The target is the DUF3805 domain-containing protein of Aquisphaera giovannonii.

Target sequence: MATLFGGTHWRVRLPAGWRGEHDDTCATVAADSGVGALQFSSARKEGRPVTDDDLRDFAAEHVEAGARLAEVSLGDFTGYHLHFGTEDASWRNWYLRRGSVALFVAYNCEPSQRGVEVREIRTILASLASDEPAA

Starting nanobody, numbered sequentially along the chain: QVQLQESGGGLVQAGGSLRLSCAASGSEFSNALVTWYRQAPGKQREWVATMLRSPSLMYASSVEGRFTLSRDNAKNTVYLQMNSLKPEDTAVYYCNLGGRNSSYWGQGTQVTVSS

Backbone model:
Amino acid sequence: MATLFGGTHWRVRLPAGWRGEHDDTCATVAADSGVGALQFSSARKEGRPVTDDDLRDFAAEHVEAGARLAEVSLGDFTGYHLHFGTEDASWRNWYLRRGSVALFVAYNCEPSQRGVEVREIRTILASLASDEPAA
Amino acid sequence: QVQLQESGGGLVQAGGSLRLSCAASGSEFSNALVTWYRQAPGKQREWVATMLRSPSLMYASSVEGRFTLSRDNAKNTVYLQMNSLKPEDTAVYYCNLGGRNSSYWGQGTQVTVSS
């Protein structure tokens, strides 16, 4: 029923009707229904654990523009979440860490469809797992 | 006001190397977060590498081991050394200078990797 999908430092469980694709640059997850897409990019910090300040720095552009940054724990990862809109899209971003690994997740959809997949996305992200040691 | 000038892009064969530069003028960027992003046609902008405010470097898994950041503080310049280039690295590369109250973007420099 649920399919395991992931990248170098992370994995998730995809419910039925959701599919993942890799290219060399990122991983993309979307439902067959085609509402929006999740994109995952992982990174490793040299020599030291990723900190909350590191994550806040990545999010700063959007916070300075008015987005509210909320703390979140999703499976093996912890960090921050925000959402914002543009004329062309509704965006949700996650800035997550586990040990020396950072995981950046972005979801976008048509503005008129914001909220349609929110529960499914949260379920997928709650399944996040990593073999990376905690800091 | 901070102005950013990216340079060093071009056409290179797979396996080759390029060095991108992100030079800041008008203001020093010693307290800034310096990030490289890239965007291939038809794809969303992808984070590539960041020079953190602490003396730490962070790399996307897709470029780890192949790309290296460095800084020349006297020139207010950050470099992205790109080795072992692949066709999948083809993109416009953007430099971003992040501050507490502002974020600045360069114009982008095209990197094209042919097979």

All structures and binding outcomes are predictions drawn from modelled interfaces, not measurements.

Binding is first evaluated for Ser54Phe/Gly99Ala/Arg100Lys, which is predicted to weaken it relative to the parent, meaning the best design so far. Ser54 in CDR2 only grazes target Lys45 and Arg48, while Gly99 and Arg100 in CDR3 brush target Glu64. The mutant cannot be placed reliably on the target, and such faint contacts do not explain the loss. The starting design is retained.

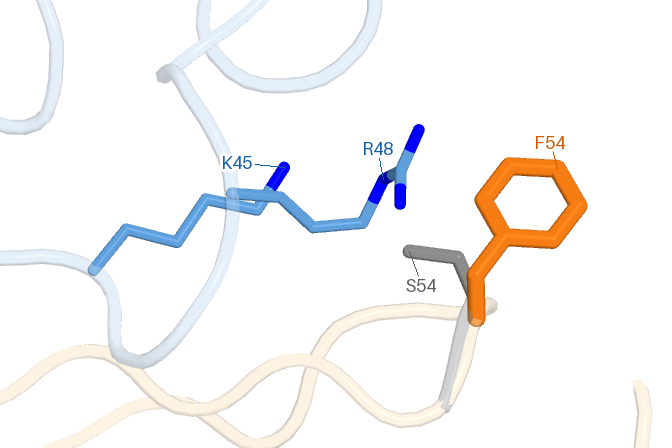
Ser54Phe beside target Lys45 and Arg48, with the old side chain in gray, the new one in orange and target residues in blue. Dashes in these pictures mark polar contacts in a single prediction; the description keeps to bonds found in a majority of the models.

The predicted outcome of Gly98Tyr for engagement of the target is essentially no change. Gly98 in CDR3 has no stable contact, whereas the tyrosine lies against target Ala60 and Glu61 and hydrogen-bonds to target Glu64. The added contacts with this helix bring no evident benefit here, so the parent stays.

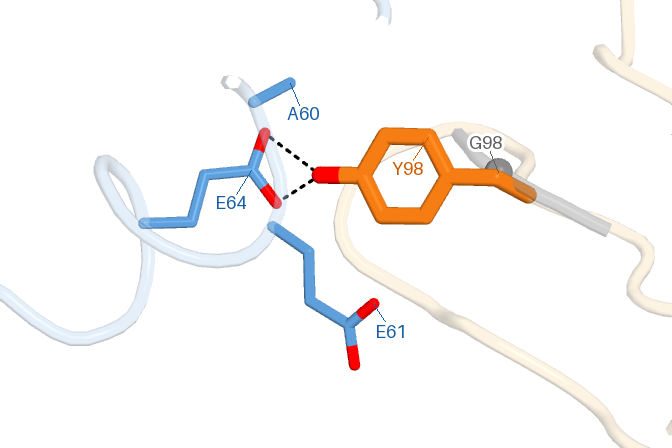
Gly98Tyr with target Ala60, Glu61 and Glu64.

With Thr50Trp/Leu52Trp/Leu57Glu installed in CDR2, the nanobody is expected to prove an inferior binder. In the parent, Thr50 and Leu52 rest on target Phe58, Leu52 also meets target Lys45, and Leu57 pairs backbone to backbone with target Glu46. No dependable complex emerges for the mutant. Two indole rings may crowd the phenylalanine, and the new glutamate may repel target Glu46.

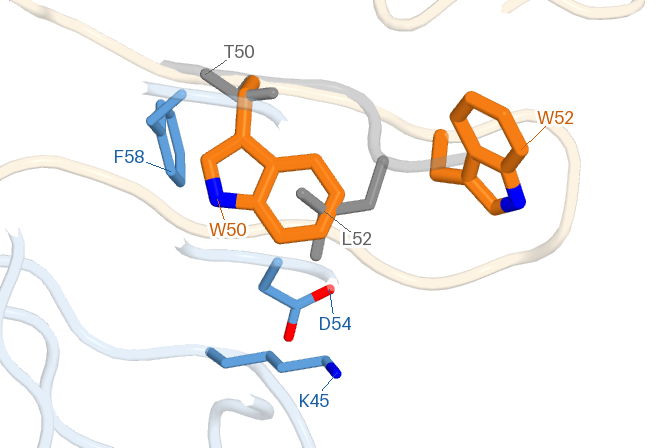
Leu52Trp and Thr50Trp laid onto the parent's pose, with target Lys45, Asp54 and Phe58.

Evaluation of Tyr59Val/Arg100Ser/Ser102Thr predicts that it hurts binding. Tyr59 in CDR2 forms a main-chain hydrogen bond with target Arg44 and leans on target Glu46, while Arg100 and Ser102 only skim target Glu64. Valine could keep the backbone bond but offers much less surface than the ring. This is a possible cause, although the mutant's placement is uncertain.

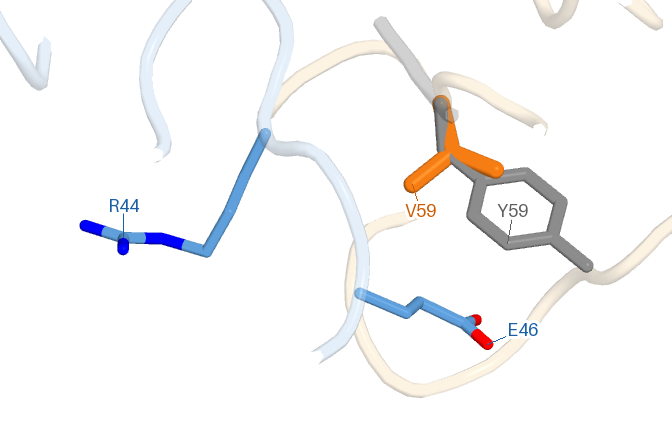
Tyr59Val with target Arg44 and Glu46.

For Leu33Thr/Arg53Lys/Tyr59Leu, the computed outcome is a loss of engagement. Leu33 in CDR1 lies against target Asp57, with which Arg53 in CDR2 forms a salt bridge, and Tyr59 adjoins target Arg44 and Glu46. The mutant has no well-defined binding mode. Lysine keeps the charge but lacks arginine's broad hydrogen-bonding group, and the other substitutions reduce packing surface, so any of them could contribute.

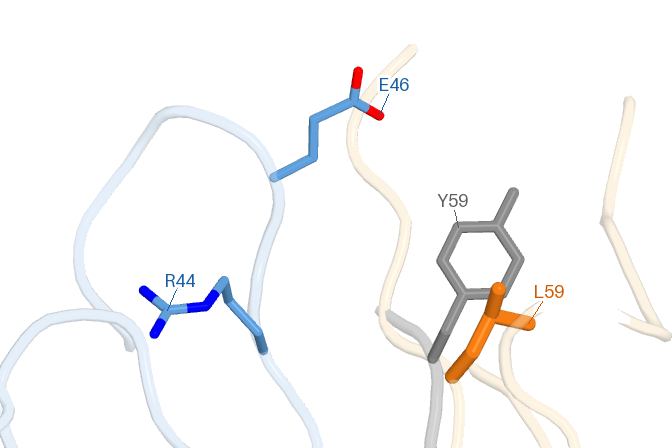
Tyr59Leu with target Arg44 and Glu46.

Carrying Ser54Asn/Ser56Asn/Ser102Asp, the nanobody is predicted to be a poorer binder. Ser56 in CDR2 sits against target Lys45; Ser54 lightly touches target Lys45 and Arg48, and Ser102 grazes target Glu64. Asparagine may fit less easily than serine at position 56, but without a trustworthy model of the mutant complex the cause remains open.

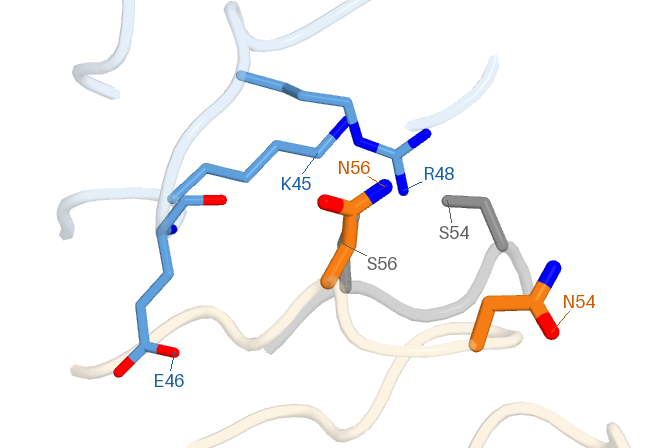
Ser56Asn and Ser54Asn laid onto the parent's pose, with target Lys45, Glu46 and Arg48.

Binding is evaluated for Leu52Ile, which is predicted to impair it. Leu52 contacts target Lys45 and Phe58, and the isoleucine mutant finds no convincing fit. Because the two side chains share size and hydrophobicity, this single substitution suggests that shape matters here, with branching next to the backbone being less suitable.

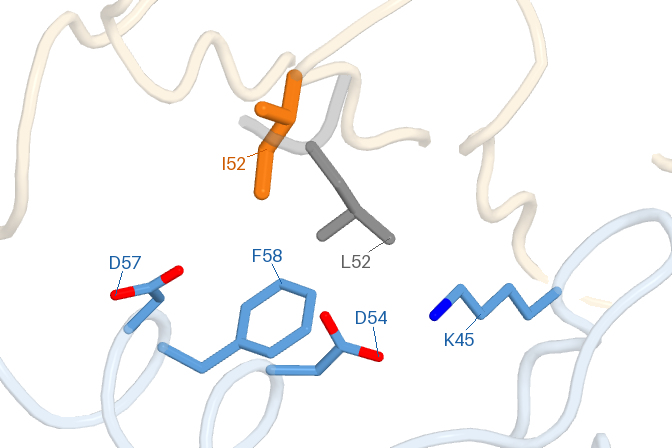
Leu52Ile laid onto the parent's pose, with target Lys45, Asp54, Asp57 and Phe58.

The modelled outcome of Ser56Asn/Leu57Met/Asn101Lys is weaker engagement. In the parent, Ser56 rests on target Lys45, while the backbones of Leu57 and of Asn101 in CDR3 hydrogen-bond to target Glu46 and Glu64, respectively. Such bonds could survive a change of side chain, so suspicion again falls on the larger residue at position 56. That substitution is not isolated, however, and the mutant's position on the target is unresolved.

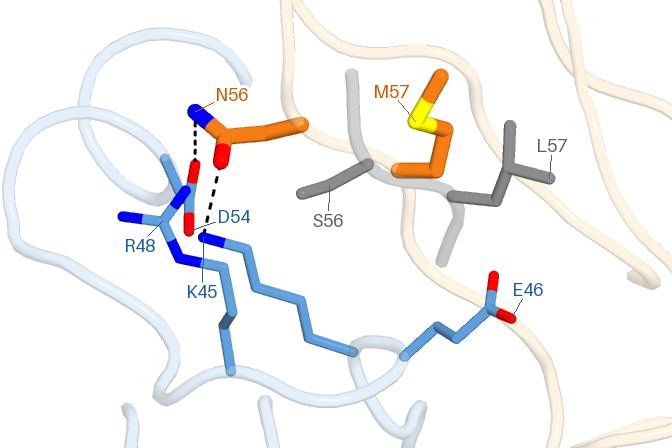
Ser56Asn and Leu57Met with target Lys45, Glu46, Arg48 and Asp54.

With Ser103Asn installed, the nanobody is predicted to be a far superior binder. Ser103 in CDR3 has no persistent partner, but the longer asparagine reaches target Glu61, where its amide plausibly suits an acidic surface. Elsewhere, Leu57 now rests on target Glu46, and binder Arg100 hydrogen-bonds to the backbone of target Asp53, so part of the gain may be indirect. This mutant becomes the parent.

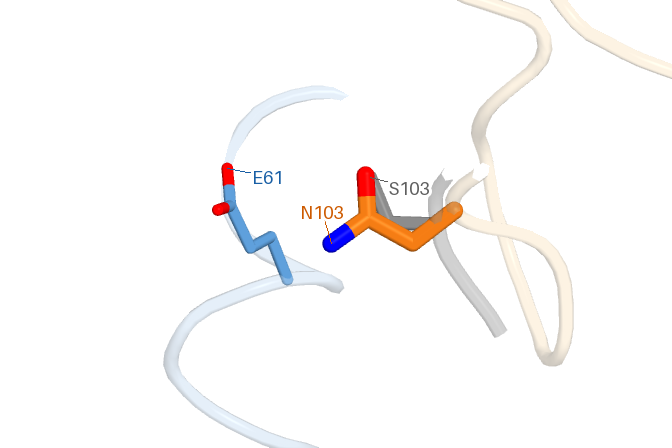
Ser103Asn with target Glu61.

Binding is next evaluated for Phe29Leu/Gly99Met/Arg100Asp, which is predicted to harm it severely. Phe29 in CDR1 makes no lasting contact, and Gly99 only skims target Asp57, Ala60 and Glu64. Arg100, although near the like-charged target Arg56, forms salt bridges with target Asp53 and Asp57 in this parent. Aspartate would turn those attractions into repulsion, a likely contributor, though no reliable mutant complex is available to confirm it.

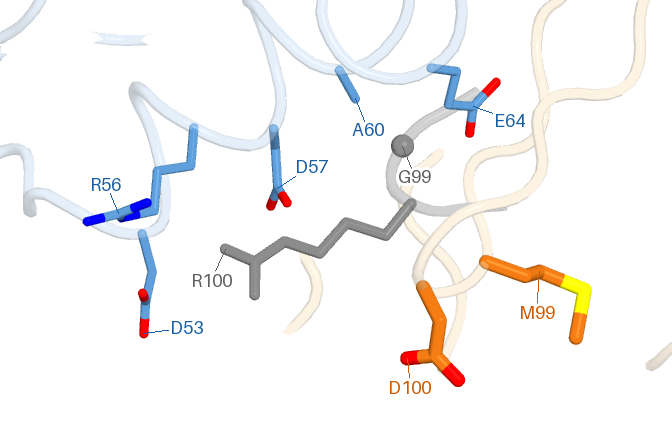
Arg100Asp and Gly99Met with target Asp53, Arg56, Asp57, Ala60 and Glu64.

The computed outcome of Leu33Ile/Gly99Ala/Arg100Gly is a large loss of engagement. Leu33 lies against target Asp57, and binder Gly99 grazes the same helix. Glycine at position 100 cannot bridge to the two target aspartates and may also loosen the loop, while alanine at 99 may restrict a conformation open to glycine. The mutant settles into no clear orientation, and these effects cannot be separated.

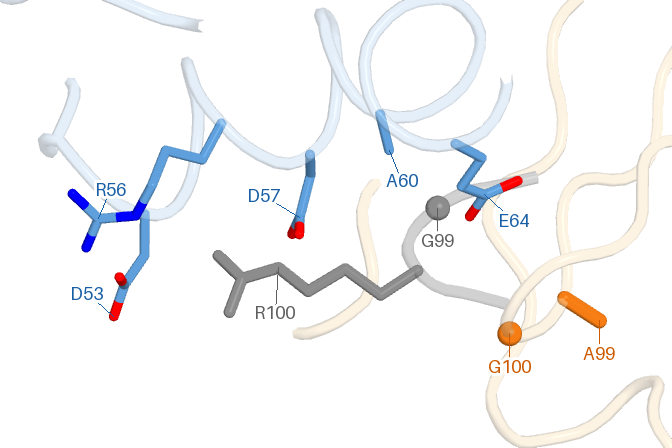
Arg100Gly and Gly99Ala with target Asp53, Arg56, Asp57, Ala60 and Glu64.

With Met58Phe/Gly98Tyr/Ser102Glu in place, the nanobody is expected to prove a much stronger binder. Met58 in CDR2 sits among target Ala43, Lys45, Val50 and Phe58; phenylalanine keeps these neighbours and adds target Asp54 and Ala102, apparently filling a largely hydrophobic pocket more completely. Tyr98 lies along target Ala60, Glu61 and Glu64 and hydrogen-bonds to the last, while Glu102 gives up the serine's faint contact.

The nanobody also shifts. Its Lys43 meets target Asp24, and its Leu52 and Arg53 gain contacts with target Asp57, whereas Trp47 leaves target Phe58, Leu52 leaves target Lys45, and Ser61 loses its backbone pairing with target Ser42. Since Gly98Tyr alone is neutral in the starting design, Met58Phe is a plausible source of the gain, but the credit cannot be assigned. All three substitutions are carried forward.

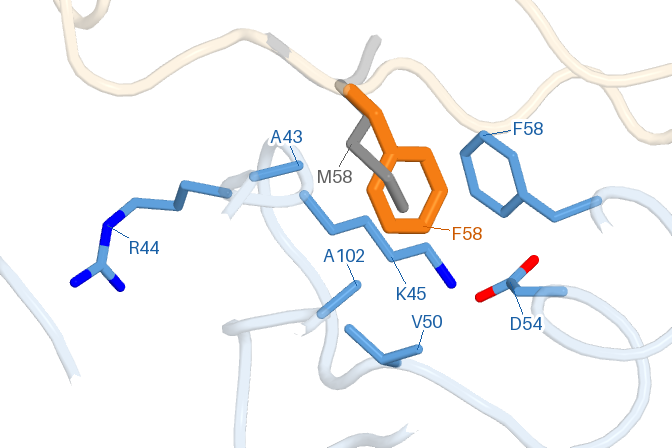
Met58Phe with target Ala43, Arg44, Lys45, Val50, Asp54, Phe58 and Ala102.

Evaluation of Tyr59Trp/Tyr98His/Asn103Tyr predicts that it greatly weakens binding. Each replaced residue makes a hydrogen bond in the parent: Tyr59 to target Glu46, Tyr98 to target Glu64, and Asn103 to target Glu61. Tryptophan lacks the hydroxyl, histidine has a shorter reach, and tyrosine is much bulkier than asparagine. Any of these bonds may therefore fail, although the mutant cannot be positioned with confidence.

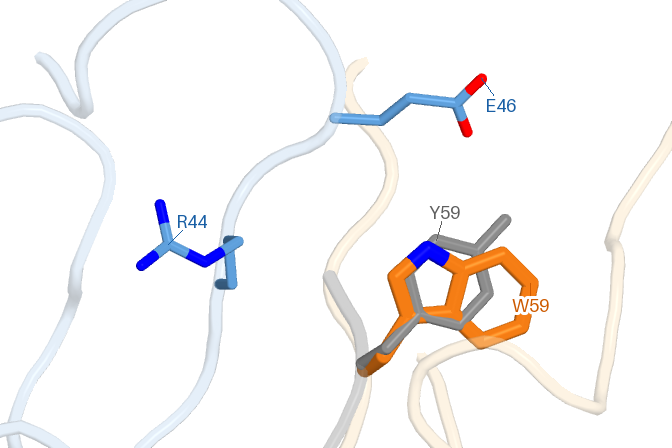
Tyr59Trp with target Arg44 and Glu46.

The predicted outcome of Leu33Ile/Pro55Gly/Leu57Lys for engagement is an improvement. Isoleucine at position 33 rests on target Asp57 as leucine does, and position 55 in CDR2 has no regular partner before or after. Lys57 preserves the backbone bond and packing with target Glu46 and adds a salt bridge to it. This charge pairing is the most visible explanation, although glycine may also let the loop adjust. The mutant becomes the parent.

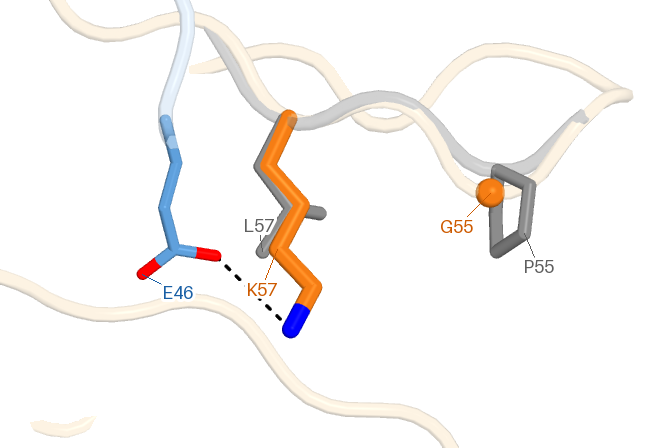
Leu57Lys and Pro55Gly with target Glu46.

With Ser30Glu/Ala32Asn/Asn101Gly installed, the nanobody is modelled as a roughly equivalent binder. Positions 30 and 32 in CDR1 make no sustained contact in either form. Asn101 only brushes target Glu64, whereas Gly101 hydrogen-bonds to it through the backbone; meanwhile, the salt bridge from Lys57 to target Glu46 is lost. The two changes may offset each other, and the parent is kept.

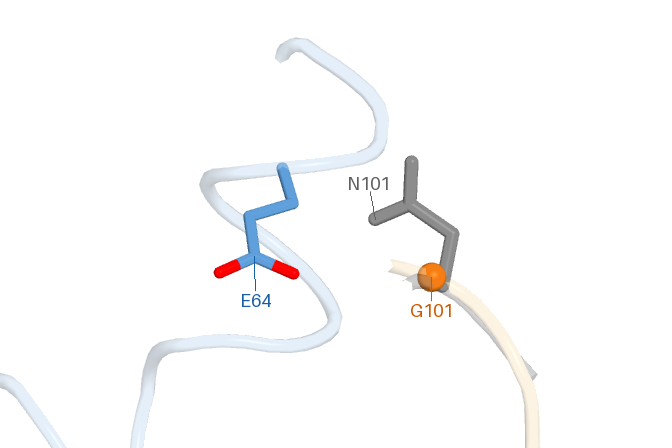
Asn101Gly in the triple mutant, with target Glu64.

Binding is evaluated for Asn101Gly alone, which is predicted neither to help nor to hurt appreciably. Both residues make only glancing contact with target Glu64, suggesting that the asparagine side chain contributes little in this parent. The substitution is not adopted.

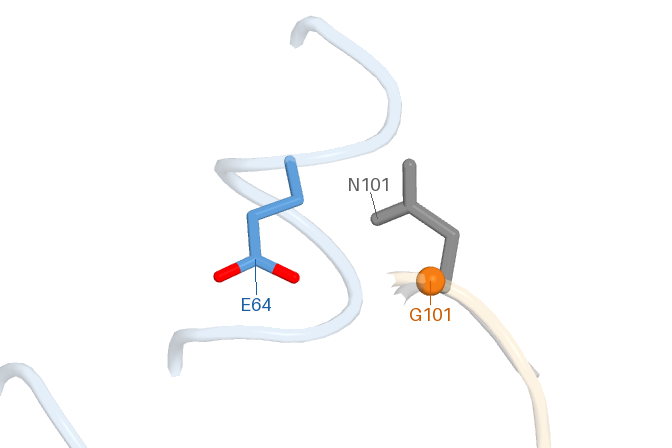
Asn101Gly alone, with target Glu64.

For Leu52Glu/Ser54Asp/Lys57Val, the computed outcome is a severe loss of engagement. Leu52 lies against target Asp54, Asp57 and Phe58, and binder Ser54 grazes the same two aspartates, so both new carboxylates would face negative charge. Valine also cannot replace the salt bridge from Lys57 to target Glu46. Poor charge complementarity is a reasonable inference, though the mutant yields no credible complex.

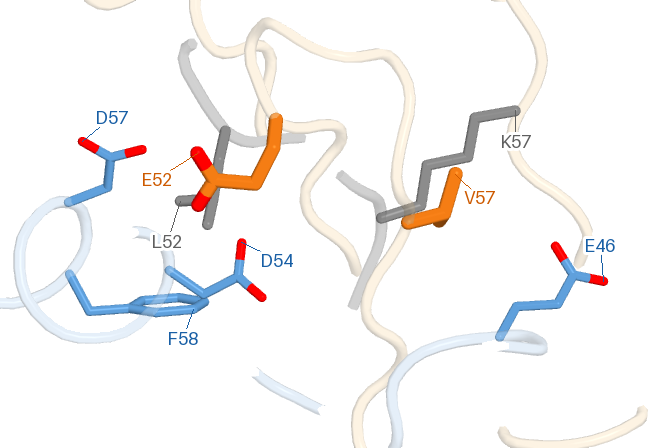
Leu52Glu and Lys57Val with target Glu46, Asp54, Asp57 and Phe58.

Carrying Ser56Leu/Lys57Arg/Asn101Asp, the nanobody is expected to be a far inferior binder. Ser56 hydrogen-bonds to target Asp54, whereas leucine presses against target Ala43, Arg44, Lys45 and Asp54 without that bond. Arg57 keeps the positive charge yet loses every interaction with target Glu46 and merely grazes target Ala43. Position 101 remains marginal.

The nanobody moves as well. Its Tyr37 and Ser54 gain hydrogen bonds to target Glu61 and Asp54, respectively, and its Trp47 meets target Phe104, but its framework Lys43 and Glu46 part from target Asp24 and Thr25. The bulk of leucine may push CDR2 out of register, although arginine could also be responsible. The parent is retained.

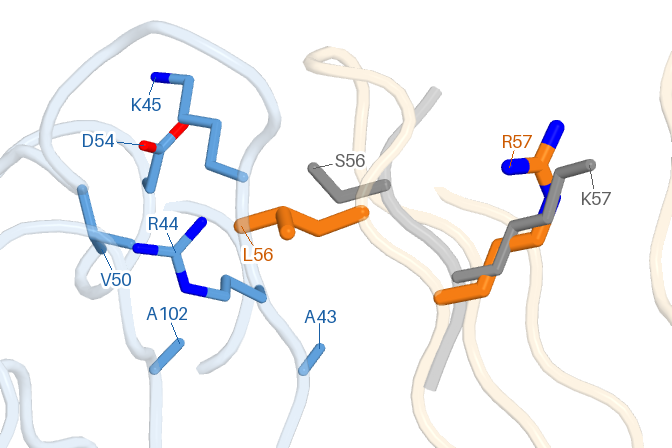
Ser56Leu and Lys57Arg, with the parent laid onto the mutant's pose, beside target Ala43, Arg44, Lys45, Val50, Asp54 and Ala102.

The best design overall is Leu33Ile/Pro55Gly/Leu57Lys/Met58Phe/Gly98Tyr/Ser102Glu/Ser103Asn. It is predicted to bind far better than the starting nanobody, and its interface is modelled with confidence.

Final sequence: QVQLQESGGGLVQAGGSLRLSCAASGSEFSNAIVTWYRQAPGKQREWVATMLRSGSKFYASSVEGRFTLSRDNAKNTVYLQMNSLKPEDTAVYYCNLYGRNENYWGQGTQVTVSS

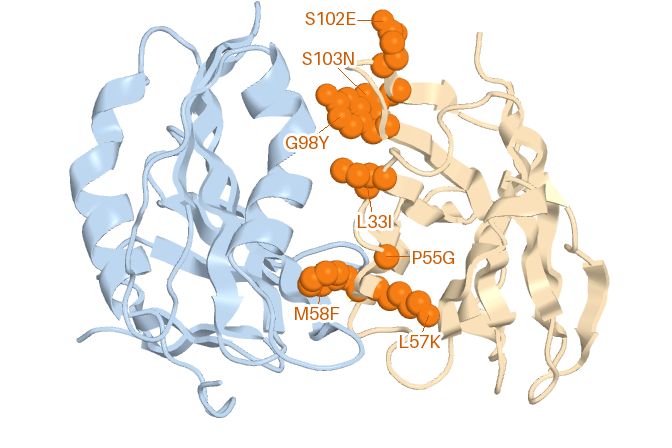
The final complex, with the target in pale blue, the nanobody in pale orange and the side chains that differ from the start as orange spheres.

The predictions favor a binder anchored through CDR2, with the backbone at positions 57 and 59 paired to target Glu46 and Arg44. The preferred combination has lysine at 57 to complement target Glu46, phenylalanine at 58 in the hydrophobic pocket, tyrosine at 59 and a small hydrogen-bonding serine at 56. Thr50 and Leu52 cover target Phe58, while framework Lys43 and Glu64 pair with target Asp24 and Arg44. Along the acidic target helix, the models favor an aliphatic residue at 33, arginine at 53, and hydrogen-bond donors in Tyr98 and Asn103, the last being the only substitution predicted to help on its own.

The predictions argue against replacing Leu52, even with isoleucine. Less certainly, because the evidence comes from combined substitutions, they also disfavor enlarging Ser56, exchanging Tyr59 or Arg100, and placing acidic side chains at binder positions 52, 54, 57 or 100, where they would face the target's own carboxylates.